# Side-chain swaps in a minibinder against a DUF2849 protein

An arginine projected from a helix of the target, a DUF2849 domain-containing protein from Hyphomicrobiales, toward the acidic side chains of a 78-residue minibinder. All structures and outcomes here were computed, and no affinity was measured.

Target sequence: MSKAQPLPAIVIANDLLSGDVIFLGADKWELTHERAAVASDQSAADALLARAKLDFVANRIVDPYLAQVQIAGDGTPVPVHYREKMRTRGPTIRPDLGKQAGL

Starting binder: SEKEEKAIGEILRPIIFPIMSYLFSQFNAVKPKMSDDERREFLSLHNSAEEILEEPPKKKDLKEIEKILKSLAELVAQ

Initially, binder Glu50 formed a salt bridge with that arginine, Arg83, and binder Asn47 hydrogen-bonded to target Asn14, Asp63 and Arg83. Earlier in the binder's second helix, Asp36, Arg39, Arg40 and Leu43 met target loops around Leu16 and Val62. Each candidate was made from the incumbent, the best design so far, and compared with it.

## P18Y

After P18Y, the binder was predicted to hold the target more tightly, and it became the incumbent. Neither side chain made steady target contact, but nearby binder Arg13 and Phe17 now met target Tyr82, with Phe17 also reaching Met86. Binder Asn47 lost its hydrogen bond to target Arg83. Removing proline may have let the first helix settle against the target.

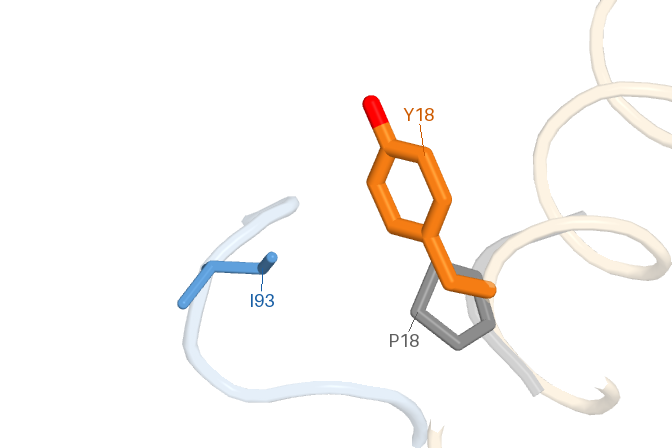
P18Y near target Ile93, with the old binder laid onto the new pose (old side chain gray, new orange, target residues blue). Dashes in these pictures mark polar contacts in a single prediction; the text follows the consensus of the predictions, so the two can differ.

## R39H+E54Q

R39H+E54Q was a probable severe impairment. Binder Arg39 had lain against target Leu16 and Leu17, while Glu54 had hydrogen-bonded to target His81 and the backbone of Tyr82 and Arg83. The candidate could not be placed reliably, so the effects of shortening one side chain and neutralizing the other remained unresolved.

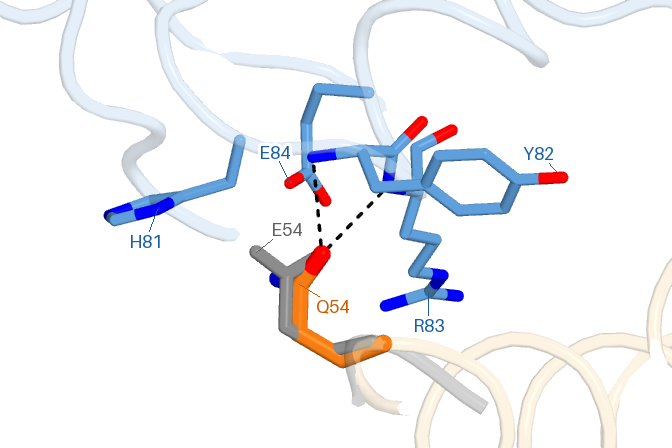
E54Q beside target His81, Tyr82, Arg83 and Glu84.

## R13F

R13F greatly destabilized the modelled complex. Arginine in the binder's first helix had rested on target Tyr82, whereas phenylalanine found no steady partner. Contacts with target Met86, Gly19 and Arg83 were lost elsewhere. A long, flexible side chain apparently suited this position better than a rigid ring.

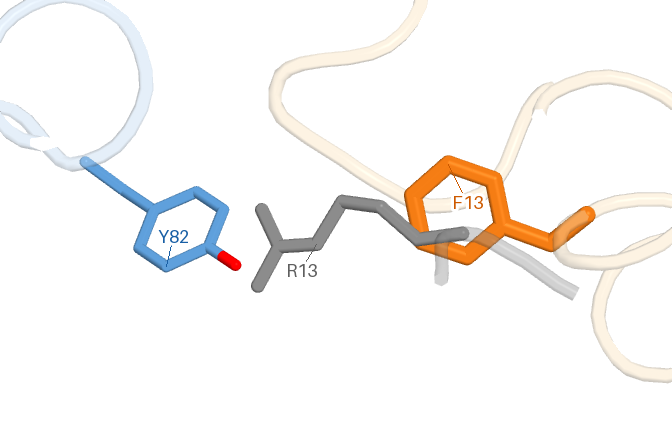
R13F beside target Tyr82.

## S44P

Computationally, the binder carrying S44P bound far less favorably than the incumbent. Serine had hydrogen-bonded to target Asp63, and proline left no dependable binding arrangement. Lacking a backbone amide hydrogen, proline probably distorted the middle of the second helix.

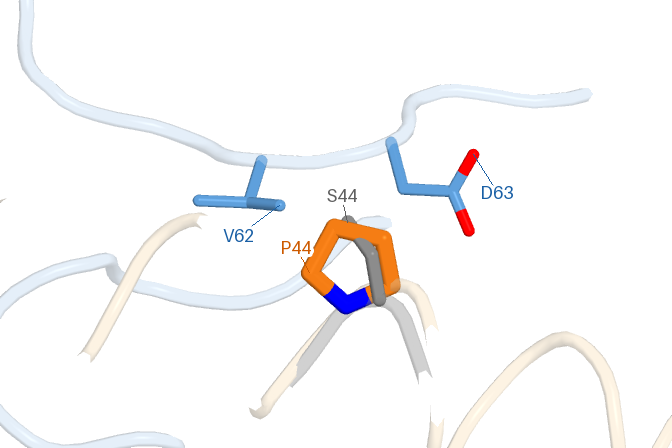
S44P beside target Val62 and Asp63.

## S25D+L43R+E54T

Introducing S25D+L43R+E54T gave much looser predicted binding, with an uncertain pose. Binder Ser25 had lacked steady contact, but Leu43 had nestled against target Gly19 and Val62, where a long, charged arginine plausibly fitted poorly. Replacing Glu54 could also have contributed.

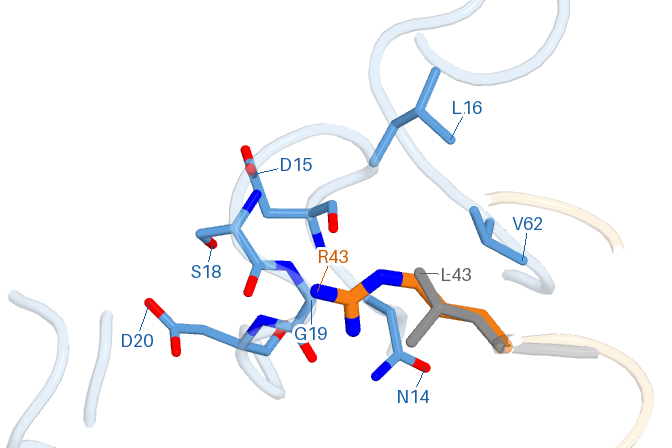
L43R laid onto the earlier design's pose, near target Asn14, Gly19 and Val62.

## Y18F

With Y18F, the binder likely ranked alongside the incumbent, which was retained. Phenylalanine touched target Ile93, where tyrosine had made no steady contact. Neither that nonpolar contact nor the hydroxyl seemed to matter much.

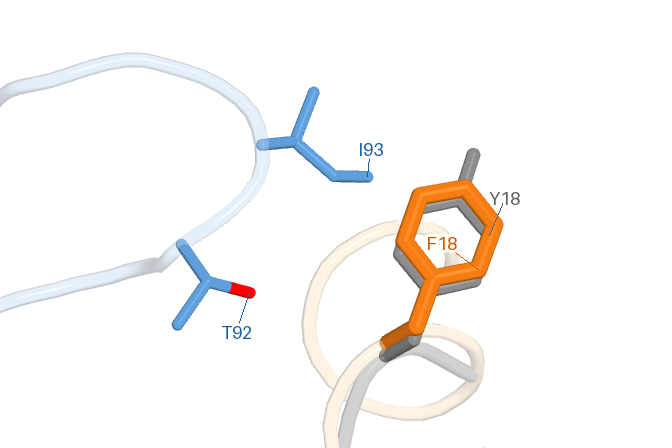
Y18F beside target Thr92 and Ile93.

## S21L+Y22H+R40I

After S21L+Y22H+R40I, the modelled hold on the target was much looser. Binder positions 21 and 22 lacked steady contact before and after. Arg40 had hydrogen-bonded to target Asn59 and the Ile61 backbone, whereas isoleucine merely leaned on target Leu16. Binder Asp36 and Ser44 also lost hydrogen bonds. Disruption of this polar network was a plausible cause, though R40I was not isolated.

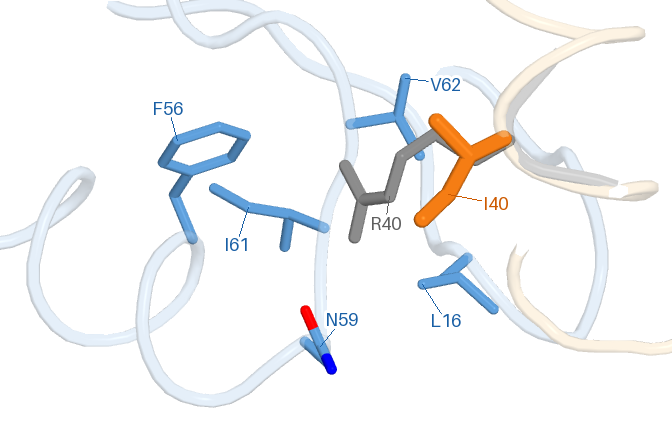
R40I among target Leu16, Phe56, Asn59, Ile61 and Val62.

## S21D+S44T+E54D

S21D+S44T+E54D was a probable improvement, and all three swaps were carried forward. Binder Asp21 gained contact with target Ile93, while Thr44 gave up serine's hydrogen bond and only grazed target Val62 and Asp63. The shorter Asp54 released target His81 but kept the hydrogen bonds to the Tyr82 and Arg83 backbone, where a carboxylate can accept from amide groups. No single swap could be credited.

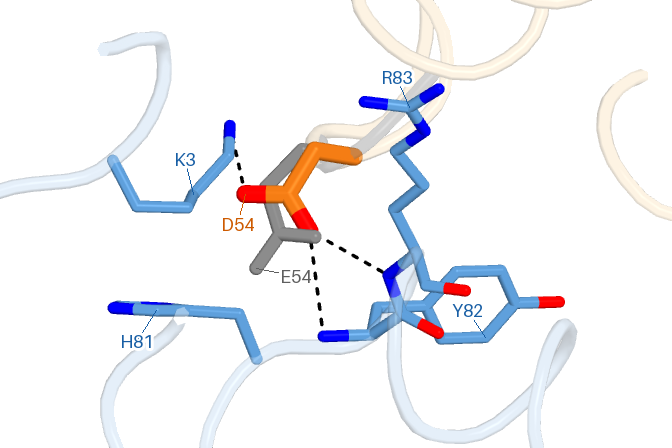
E54D beside target His81, Tyr82 and Arg83.

## D36Q+R40S+N47E

D36Q+R40S+N47E was predicted to destabilize the complex severely, leaving its geometry unresolved. Binder Asp36 and Arg40 had both hydrogen-bonded to target Asn59, and Asn47 had linked target Asn14, Asp63 and Arg87. Serine probably lacked arginine's reach, while glutamate could not donate a hydrogen bond as asparagine did and might have repelled Asp63.

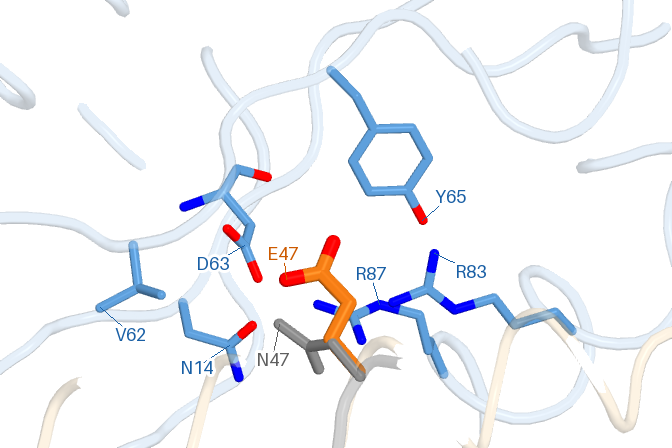
N47E laid onto the earlier design's pose, near target Asn14, Asp63 and Arg87.

## R40E+L43K+E50D

Computationally, R40E+L43K+E50D compared very unfavorably with the incumbent, and no convincing complex emerged. The swaps reversed the charge of binder Arg40, put a charge against target Gly19 and Val62, and shortened the acid bridging target Arg83 and Arg87. Any of these could have been costly.

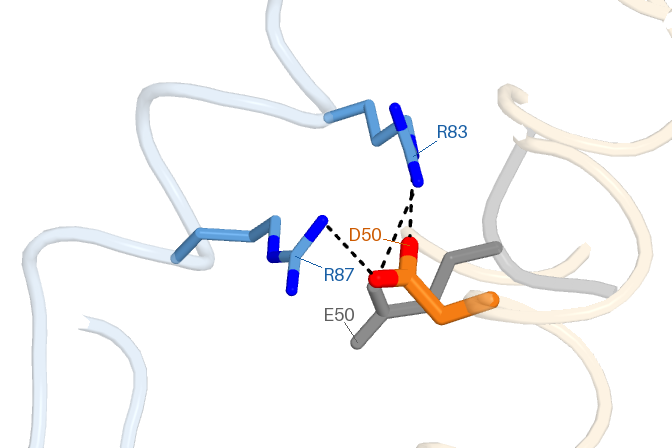
E50D beside target Arg83 and Arg87.

## E50V+E51V

Introducing E50V+E51V loosened predicted binding sharply and left the binder's placement in doubt. Binder Glu50 had formed salt bridges with target Arg83 and Arg87, whereas Glu51 had only brushed Arg83. Valines could not complement these charges and also favor helices less than glutamates do.

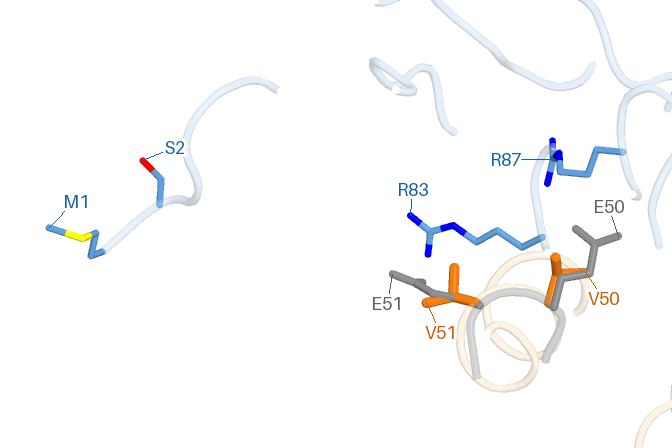
E50V+E51V near target Arg83 and Arg87.

## R13K+F24Y

With R13K+F24Y, the binder likely ranked far below the incumbent. Lysine preserved the contact with target Tyr82. Binder Phe24 had lain against target Gly19 and Arg94, whereas tyrosine hydrogen-bonded to the Gly19 backbone. Despite a new salt bridge from binder Asp21 to target Arg94, the first helix lost contacts with target Met86 and Ile93, suggesting that these conservative swaps had shifted it.

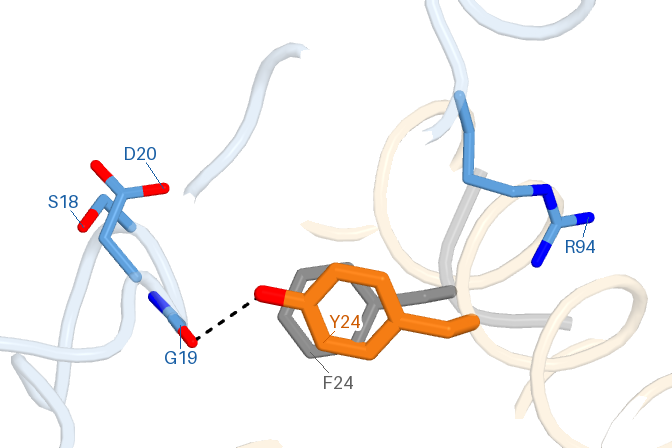
F24Y beside target Ser18, Gly19, Asp20 and Arg94.

## Y22L

After Y22L, the binder was expected to hold on about as tightly as the incumbent, which stayed. Leucine reached target Leu97, where tyrosine had no steady partner. Other contacts appeared, and binder Asp36 lost its hydrogen bond to target Asn59, with no evident net effect.

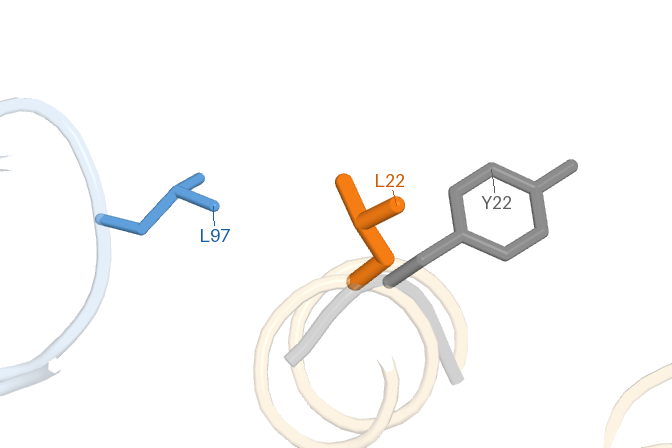
Y22L beside target Leu97.

## F24Y+D36Q+N47S

F24Y+D36Q+N47S was a probable major impairment, with no trustworthy pose. It altered binder contacts at target Gly19, Leu16 and Asn59, and serine was probably too short to link target Asn14, Asp63 and Arg87 as asparagine had. F24Y and D36Q had each appeared in another poor candidate, so the cause remained ambiguous.

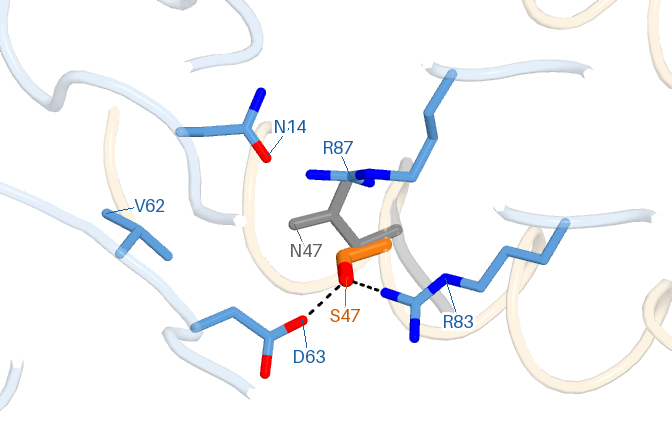
N47S beside target Asn14, Asp63 and Arg87.

## Y18I+E51Y+D54E

Y18I+E51Y+D54E strongly destabilized the modelled complex. Binder Ile18 kept tyrosine's contact with target Ile93, and Tyr51 rested on target Arg83, which glutamate had only grazed. The restored Glu54 regained target His81 but lost the bond to the Tyr82 backbone. These modest changes did not explain so large a drop.

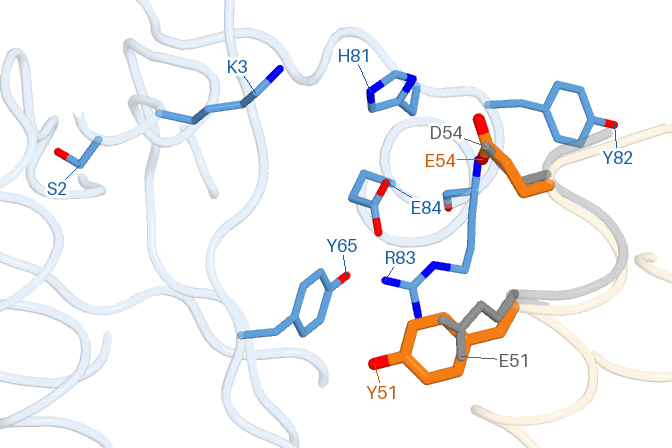
D54E and E51Y near target His81, Tyr82, Arg83 and Glu84.

## P14E+F17Y

Computationally, the binder carrying P14E+F17Y bound more favorably and became the incumbent. Binder position 14 remained without steady contact, and Tyr17 met target Tyr82 and Met86 as phenylalanine had. Binder Phe27, Leu43 and Glu51 gained contacts with target Gly19, Asn14 and Arg83, respectively, while Asp36 lost its hydrogen bond to target Asn59. Removing another proline may have steadied the first helix, although the added hydroxyl could also have helped.

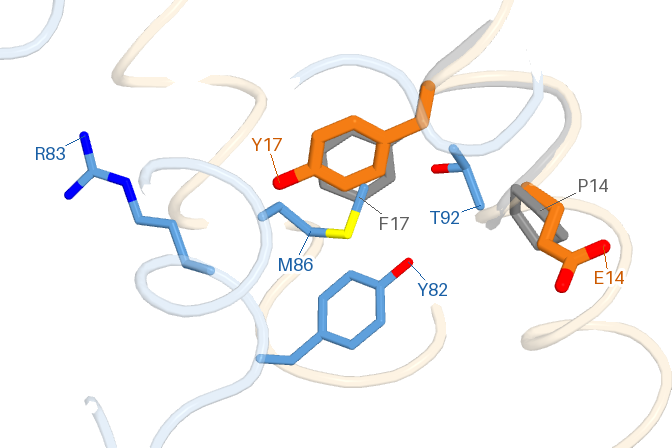
F17Y and P14E near target Tyr82, Arg83 and Met86.

## R13M+D21Y+E51N

Introducing R13M+D21Y+E51N gave far looser predicted binding. Methionine still touched target Tyr82, and binder Tyr21 reached target Leu97 and Gly98, where aspartate now had no steady contact. Binder Asn51, however, forfeited glutamate's salt bridge to target Arg83. All three swaps removed charges, which the added contacts apparently did not offset.

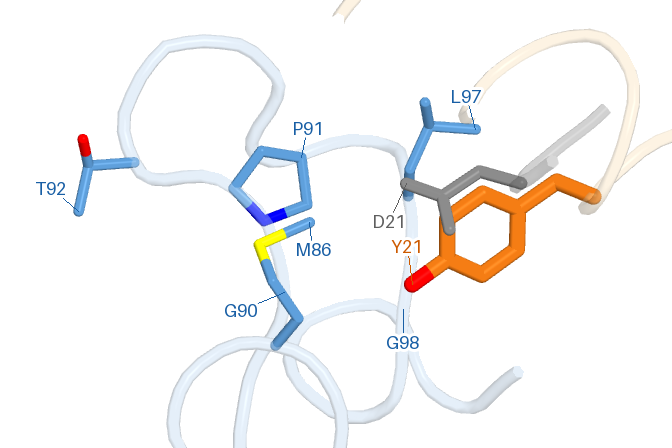
D21Y near target Met86, Leu97 and Gly98.

## Y18R

With Y18R, the binder likely ranked level with the incumbent, so tyrosine stayed. Arginine gave up the contact with target Ile93, and binder Phe27 left target Gly19. This tolerance suggested that the earlier gain at position 18 owed more to removing proline than to adding a ring.

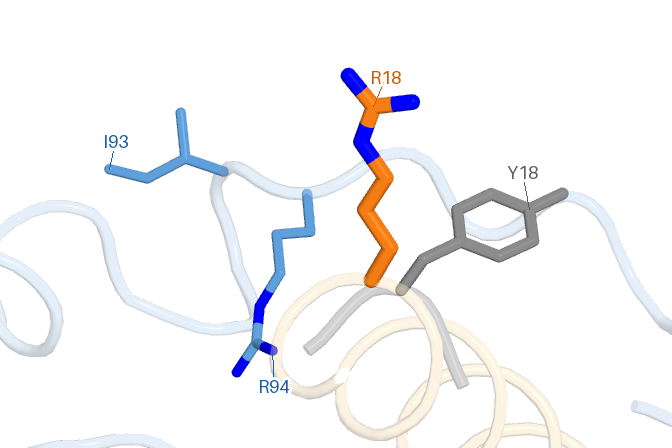
Y18R near target Ile93 and Arg94.

## I16V+Y17F+D21A

After I16V+Y17F+D21A, the predicted grip was much looser. Binder position 16 made no steady contact with either side chain, and Phe17 still met target Tyr82 and Met86. Binder Ala21 gained contact with target Pro91 and Leu97, and Glu14 hydrogen-bonded to target Tyr82. The contacts did not account for the loss.

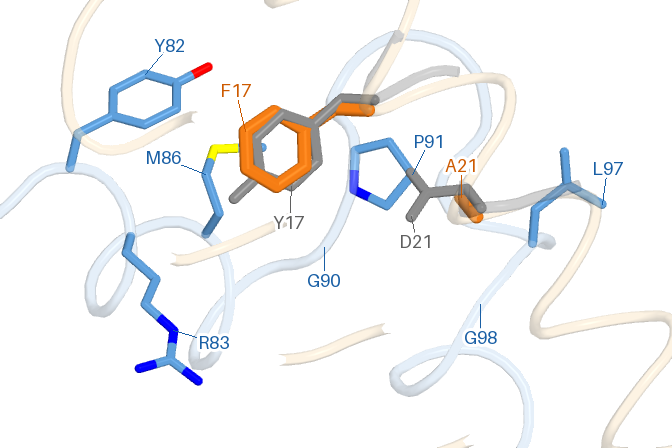
Y17F and D21A near target Tyr82, Met86, Pro91 and Leu97.

## The best design and what the target wants

The best design carried P14E+F17Y+P18Y+S21D+S44T+E54D. It ranked far above the starting binder in predicted binding, and its interface was modelled with confidence.

Final binder: SEKEEKAIGEILREIIYYIMDYLFSQFNAVKPKMSDDERREFLTLHNSAEEILDEPPKKKDLKEIEKILKSLAELVAQ

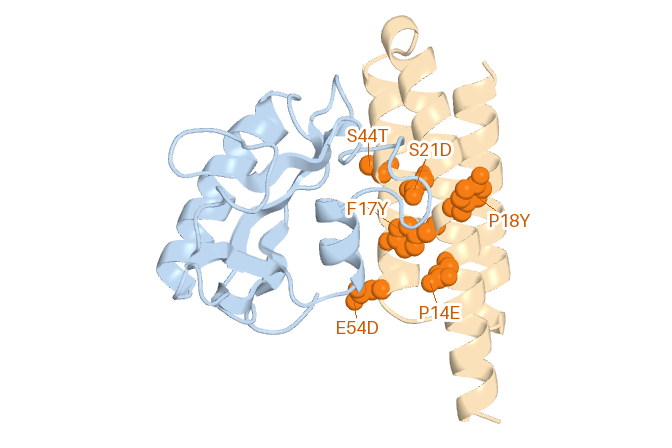
The final complex, with the target pale blue, the binder pale orange and side chains that differ from the start as orange spheres.

Along the binder's second helix, the predictions favored acids facing the target's arginines: Glu50 for Arg83 and Arg87, Glu51 for Arg83, and Asp54 for the backbone of Tyr82 and Arg83. They favored Asn47 for linking target Asn14, Asp63 and Arg87, a long hydrogen-bond donor at Arg40 for target Asn59 and Ile61, and nonpolar Leu43 against target Gly19 and Val62. Binder Asp36 and Arg39 covered target Leu16, and Lys31 bonded to the target's Ser18 backbone. Most of these preferences rested on combined swaps or retained contacts.

On the first helix, the predictions favored Arg13 against target Tyr82, an aromatic residue at 17 over target Tyr82 and Met86, and Phe24 against target Gly19. Position 18 tolerated tyrosine, phenylalanine or arginine, and position 22 tolerated tyrosine or leucine.

The predictions argued against helical prolines at 18, 44 and possibly 14, phenylalanine at 13, a positive charge at 43, and loss of the acids facing target Arg83. Added nonpolar contacts near target Ile93 or Leu97 brought no predicted gain on their own.